# Designing a minibinder for a putative restriction endonuclease domain

The target is a putative restriction endonuclease domain-containing protein from Actinomycetes, possibly just one domain of it.

Target sequence: MTAVPWPDHLLSLEEFTALPEDTSRRYEVLEGVLIVSPRPVGLHSRVAKQLALHLDEQLSPEWEAAIEMDLVLRPGFPLGVRVPDVVVTRSELIDQSAPRLYPEDVLIAVEVISPGSRMTDTVLKPVEYAEAGIPHYWVVDLEPPVSLTAYHLIEEFGAYQEAPAVTGEFLTSEPFSLRIDLDAVTSRRR

Starting binder: DDDDEDEELFERILRALRLHVFRMFNKFEEKGKDEERSFNLREEMEEMFDRTYKQLKKDFDDERLEIFKKFKDELMEEFDEFFEELKKEQ

Computed backbone of the complex, before any changes:
């Protein structure tokens, strides 16, 4: 008598953390509703790794790029949980093996568009991440030429402002001086 | 009409945007009234809807695009009324 039937029930954080592990799937929660998707494959996985490596080379020691971490956007009701492809967070939390991240821990969230994810990455997640107060959100589109669109939080409105997509080299001074070679992220070698 | 995942996604997008616009306005009111800030808020809402429309065109048919245009127009009209009331109270 312990299980509540899905989908007649919005998930709590406790229920989410109790889900059985399934390494073939990615679990997210949108407004209390569980979303199940396949794990990234091939080129998508390489790009996430290359982005994380390029970021780590430039970040000051207290910040670290990580992949595949649960980000609890809203721990209360209704529950919101996302798994950004890359996140820039505090190294201390990684050192401590934190089981989940919260918005105050995240400086940059990054999503790499995969088949079927465009609307979520470019419409829903900008709303969700901005409402959670995440300062920077980047969307990477792998359709050649590889492009990056940066969103930055306008705190007074709780919403993102979108910059024009860039190709080739992404340069920014926010949150730090960072340089990303977009042509290199699809390559095993720089 | 058929049940399909695109219809459910479209409805979730509209709901998310309505709540987001409401939350943007609430944050605006918390920081005090200002004609320049009112104009800036309106411009950000408009740009958000324009970006969303461009993405919707990639995946949704003309019927849903027309629903979205009407949705945007109705929301913006409601907020234009609020902005006009704020000007009177300055």
């Amino acid at each position: 008598m312990t299980a509540v039937p899905w989908p007649d029930h919005l998930l709590s954080l406790e229920e989410f953390t109790a889900l059985p592990e399934d390494t073939s799937r990615r679990y997210e929660v949108l407004e209390g509703v569980l979303i199940v998707s396949p794990r990234p494959v091939g080129l998508h996985s390489r790009v996430a790794k290359q982005l994380a490596l390029h970021l780590d080379e430039q970040l000051s020691p207290e910040w670290e790029a990580a992949i595949e971490m649960d980000l609890v956007l809203r721990p209360g009701f209704p529950l919101g949980v996302r798994v950004p492809d890359v996140v820039v967070t505090r190294s201390e939390l990684i050192d401590q093996s934190a089981p989940r991240l919260y918005p105050e821990d995240v400086l940059i969230a990054v999503e790499v568009i995969s088949p079927g994810s465009r609307m979520t990455d470019t419409v829903l997640k900008p709303v969700e991440y901005a409402e959670a107060g995440i300062p920077h959100y980047w969307v990477v589109d792998l359709e050649p030429p590889v492009s990056l669109t940066a969103y930055h939080l306008i705190e007074e409105f709780g919403a993102y402002q979108e910059a024009p997509a860039v190709t080739g080299e992404f340069l920014t001074s926010e949150p730090f001086s960072l340089r990303i070679d977009l042509d290199a992220v699809t390559s095993r070698r720089r | 009409d058929d049940d399909d995942e695109d219809e459910e996604l479209f409805e979730r997008i509209l709901r998310a945007l309505r709540l987001h616009v409401f939350r943007m306005f609430n944050k605006f009111e918390e920081k005090g009234k200002d004609e320049e800030r009112s104009f800036n808020l309106r411009e950000e809402m408009e740009e958000m809807f324009d970006r969303t429309y461009k993405q919707l065109k990639k995946d949704f048919d003309d019927e849903r695009l027309e629903i979205f245009k009407k949705f945007k127009d109705e929301l913006m009209e409601e907020f234009d009324e609020f902005f006009e009331e704020l000007k009177k109270e300055q």

All structures and binding effects described here are computed, not measured.

1. What happens with K31->Q and N40->G together? In the starting binder, K31 on helix 1 rests against target E156, and N40 on helix 2 against target F157. Prediction: this candidate binds worse, so the starting design remains the current lead. Neither new residue keeps a steady hold on the target, and the binder docks differently. Lost loop contacts or a helix loosened by glycine could be responsible, but the replacements cannot be judged separately.

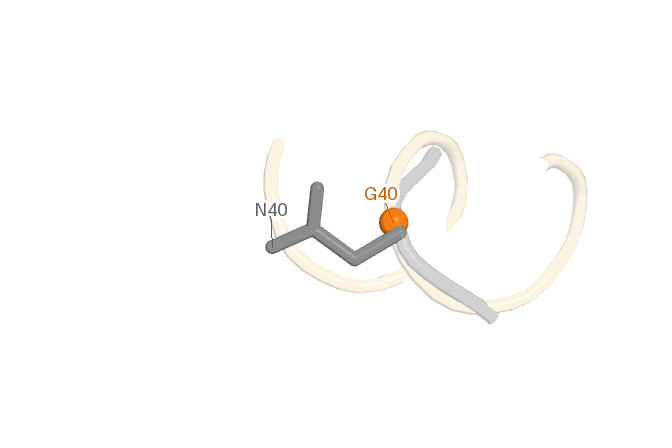
N40->G with the old binder overlaid on the new pose, the old side chain in gray and the new residue in orange; target residues, blue in close-ups, are too distant to appear. These views use one predicted model apiece and draw its polar contacts as dashes; the text counts only contacts that most of the models share.

2. How does E44->F fare? On binder helix 2, E44 lies against target I154 and F157 and hydrogen-bonds to Q161. Prediction: binding is better, and this candidate becomes the current lead. F44 touches those same target residues and adds A159 and Y160, while binder N40 loses contact with target F157. An aromatic ring probably suits this largely nonpolar patch better than a carboxylate, enough to outweigh the missing hydrogen bond.

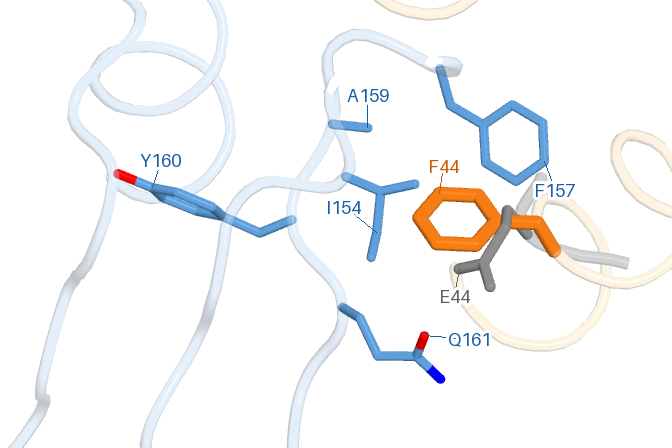
E44->F with target I154, F157, A159, Y160 and Q161.

3. What does A16->L do? The small A16 on binder helix 1 only grazes target L124 and V127. Prediction: binding stays about the same, and the replacement is not kept. L16 settles against target E31, a charged residue that presumably offers a hydrophobic side chain little reward.

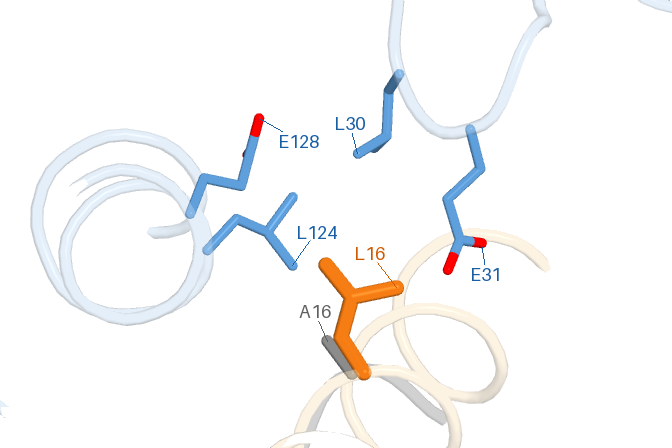
A16->L with target L30, E31, L124 and E128.

4. What about R37->H with K58->W? Both sit on binder helix 2, where R37 forms a salt bridge with target E156 and K58 lies against the similarly charged target R118. Prediction: there is no real change in binding, and the current lead stands. H37 only brushes E156, W58 leans on R118, and binder Q55 loses contact with target V123. Relief of charge repulsion might offset the lost bridge, or neither may matter much.

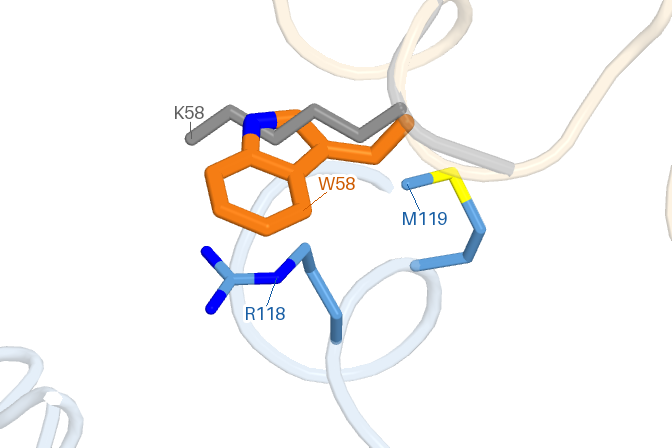
K58->W with target R118 and M119.

5. How do D4->E and R37->Q compare with the current lead? Binder D4, early in helix 1, has no lasting target contact, while R37 pairs with target E156. Prediction: the candidate binds about equally well and is set aside. Neither E4 nor Q37 engages the target steadily. Together with the previous candidate, this suggests that the R37 salt bridge is dispensable.

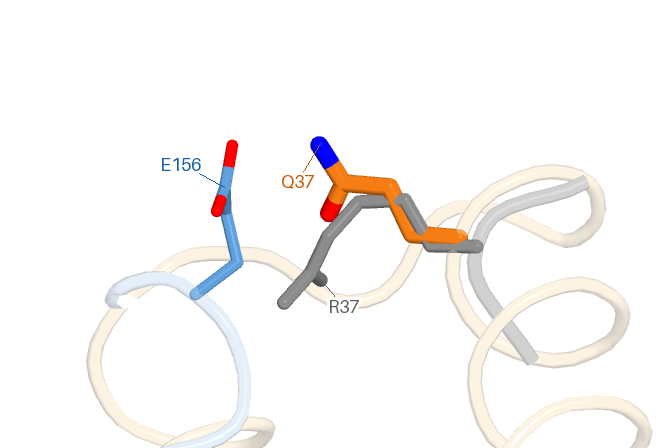
R37->Q with target E156.

6. What comes of E8->F? E8, on binder helix 1, makes no consistent contact with the target. Prediction: binding is essentially unchanged, so E8 stays. F8 reaches target L30 and V33, binder L9 picks up target L124, and binder R12 gains a salt bridge to target E31. The contacts do not explain why these additions bring no benefit.

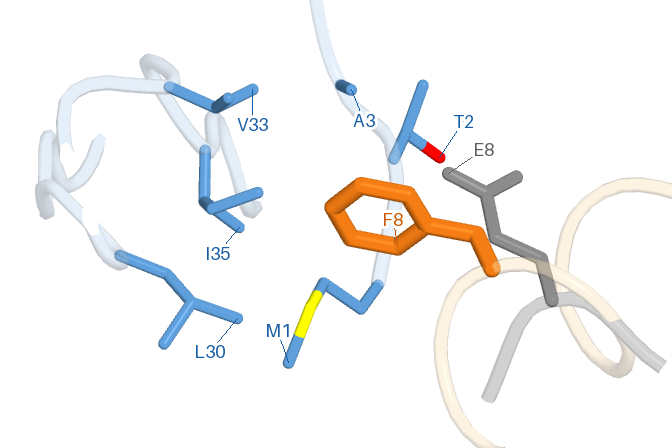
E8->F with target M1, T2, A3, L30, V33 and I35.

7. What is the effect of K27->Y? On binder helix 1, K27 lies against E156 and G158 at a target loop. Prediction: this candidate binds far worse and is dropped. The binder takes a different pose, with Y27 against target P38. A flexible, positive lysine plausibly fits beside the acidic loop in a way that a bulky, neutral ring cannot.

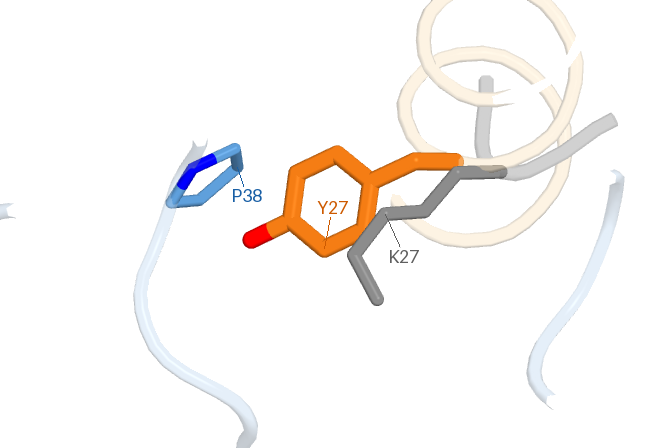
K27->Y with target P38, the old binder overlaid on the new pose.

8. Where do D4->S and R12->K leave the design? Binder D4 has no steady partner, whereas R12, also on helix 1, rests on target L30 and L124. Prediction: binding is much as before, and neither replacement is carried forward. S4 remains unengaged and K12 only skims the leucines, so close packing at position 12 appears to matter little.

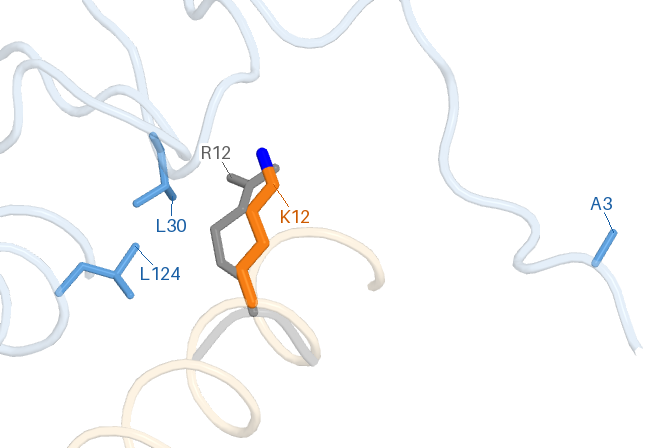
R12->K with target A3, L30 and L124.

9. How does K27->H do alongside L41->F? Binder K27 contacts target E156 and G158, and L41 on helix 2 meets F157 between them. Prediction: the pair binds much worse, leaving the current lead in place. No reliable pose emerges, so new contacts cannot be read. Losing lysine is a plausible cause given K27->Y, though F41 might also crowd the loop.

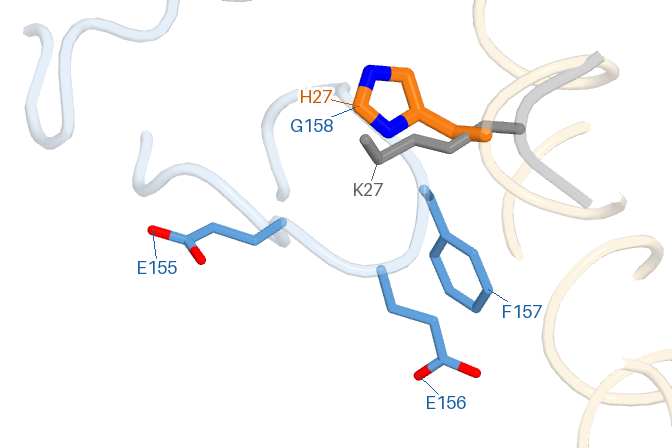
K27->H with target E155, E156, F157 and G158.

10. And E8->Q with K27->I? Binder E8 has no regular target contact, while K27 sits against target E156 and G158. Prediction: binding is far worse, and the candidate is discarded. The pose shifts, I27 just grazes target P115, Q8 finds no partner, and binder R51 loses a salt bridge to target E162. Since position 8 tolerates phenylalanine, K27->I is the likelier cause. Tyrosine, histidine and isoleucine all lack lysine's flexible reach and dependable positive charge.

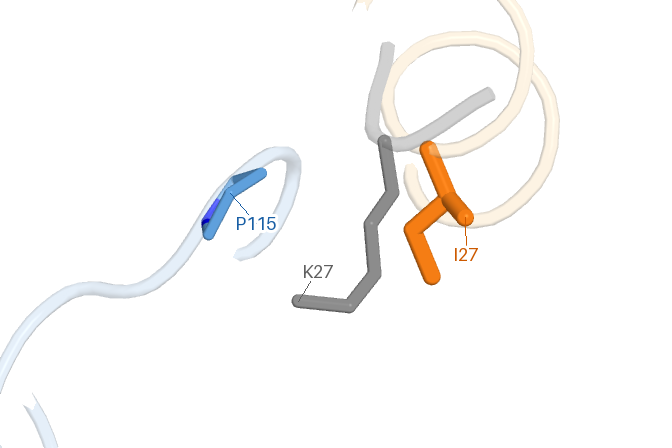
K27->I with target P115, the old binder overlaid on the new pose.

11. What follows from L9->M and Q55->K? L9 on binder helix 1 touches target M119. Q55 on helix 2 lies against target T122 and V123 and hydrogen-bonds to T122. Prediction: this candidate binds better and takes over as the current lead, adding both replacements to F44. M9 spans target M119 and L124. K55 retains the packing, hydrogen-bonds to target Y151 and the T122 backbone, and forms a salt bridge with E162, although binder T52 loses target V123. Broader nonpolar contact and a well-partnered positive charge could both help, and neither is tested alone.

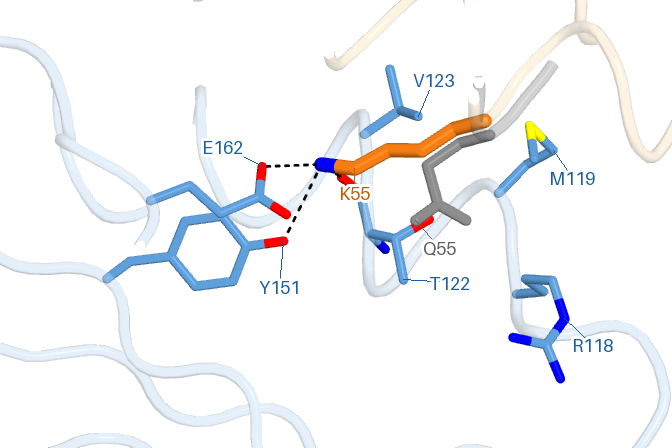
Q55->K with target R118, M119, T122, V123, Y151 and E162.

12. What does L56->M bring? L56 on binder helix 2 makes only glancing contact with target M119. Prediction: binding holds roughly level, and L56 is retained. M56 is just as peripheral, though binder T52 regains target V123. Exchanging similar hydrophobic residues at the rim probably alters little.

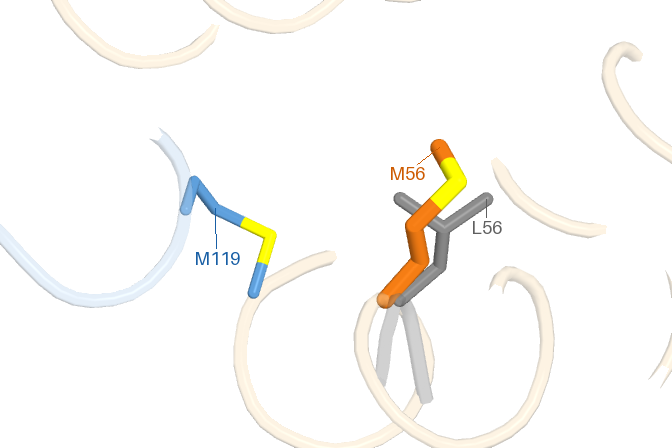
L56->M with target M119.

13. How do H20->E and E47->K play out? H20 on binder helix 1 contacts target V127, E131 and A159, with a hydrogen bond to E131. E47 on helix 2 has no stable target partner. Prediction: the candidate binds about as well as the current lead and does not replace it. E20 keeps V127 and A159 but loses E131, K47 stays unengaged, and binder K27 slips off target E156. The hydrogen bond therefore seems optional.

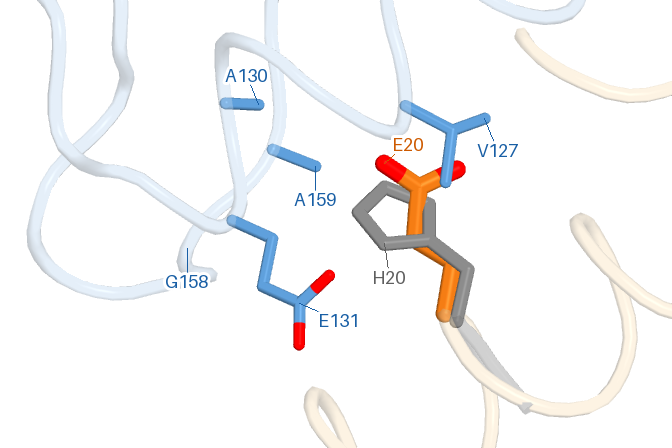
H20->E with target V127, A130, E131, G158 and A159.

14. What if H20->E comes with R51->L instead? Binder H20 touches target V127, E131 and A159, while R51 on helix 2 rests against target E162. Prediction: binding hardly moves, so both original residues stay. E20 again holds V127 and A159, and L51 still meets E162. With K55 available to pair with that glutamate, a positive charge at position 51 may be unnecessary.

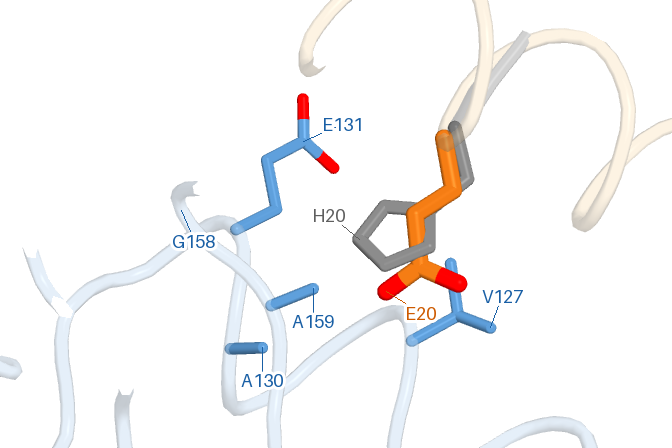
H20->E, from the candidate also carrying R51->L, with target V127, A130, E131, G158 and A159.

15. What happens with H20->F? Binder H20 sits against target V127 and A159 and hydrogen-bonds to E131. Prediction: this candidate binds far worse and is not adopted. F20 keeps V127 and A159, but binder R15 loses its salt bridge to target E31, binder M24 leaves target A159, and binder K27 leaves target E156. Glutamate also gives up the hydrogen bond without such a penalty, so the likelier problem is a large nonpolar ring disturbing the surrounding fit.

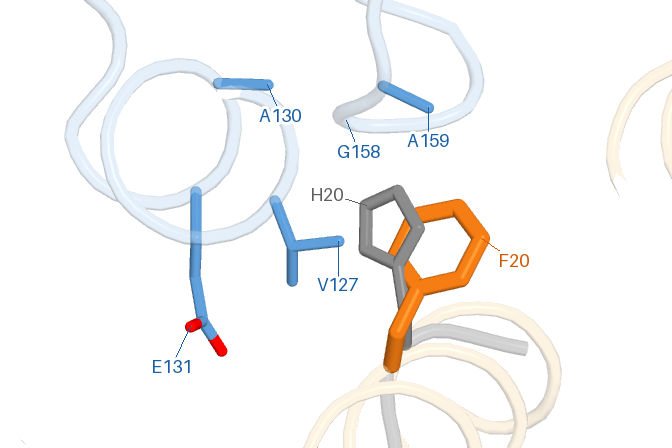
H20->F with target V127, A130, E131, G158 and A159.

The best design overall is candidate 11, carrying L9->M, E44->F and Q55->K. It is predicted to bind far better than the starting binder, with a confidently modelled interface.

Final binder: DDDDEDEEMFERILRALRLHVFRMFNKFEEKGKDEERSFNLREFMEEMFDRTYKKLKKDFDDERLEIFKKFKDELMEEFDEFFEELKKEQ

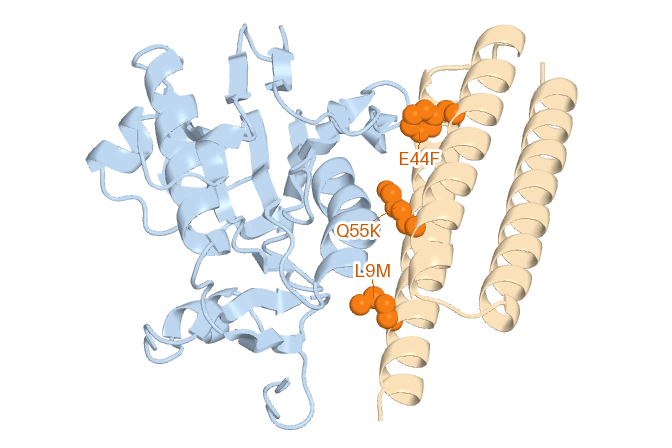
The final complex, with the target in pale blue, the binder in pale orange and side chains that differ from the start as orange spheres.

For this target, the predictions favor nonpolar coverage of two patches. The clearest gain is an aromatic ring at binder position 44, against target I154, F157 and A159 through Q161, with binder M24 and L41 also meeting F157. Binder M9 and I13 cover the target's helical patch of M119, V123 and L124. Lysine at binder position 55, reaching target T122, Y151 and E162, is favored together with M9.

The predictions also favor keeping binder K27 beside the target's acidic loop and a polar residue at binder position 20, while avoiding rings or isoleucine at 27 and phenylalanine at 20. The combination of K31->Q and N40->G is disfavored too. The replacements tried at binder positions 4, 12, 16, 37, 47, 51, 56 and 58, like phenylalanine at 8, make little predicted difference, so extra contacts alone are a poor guide to a better design.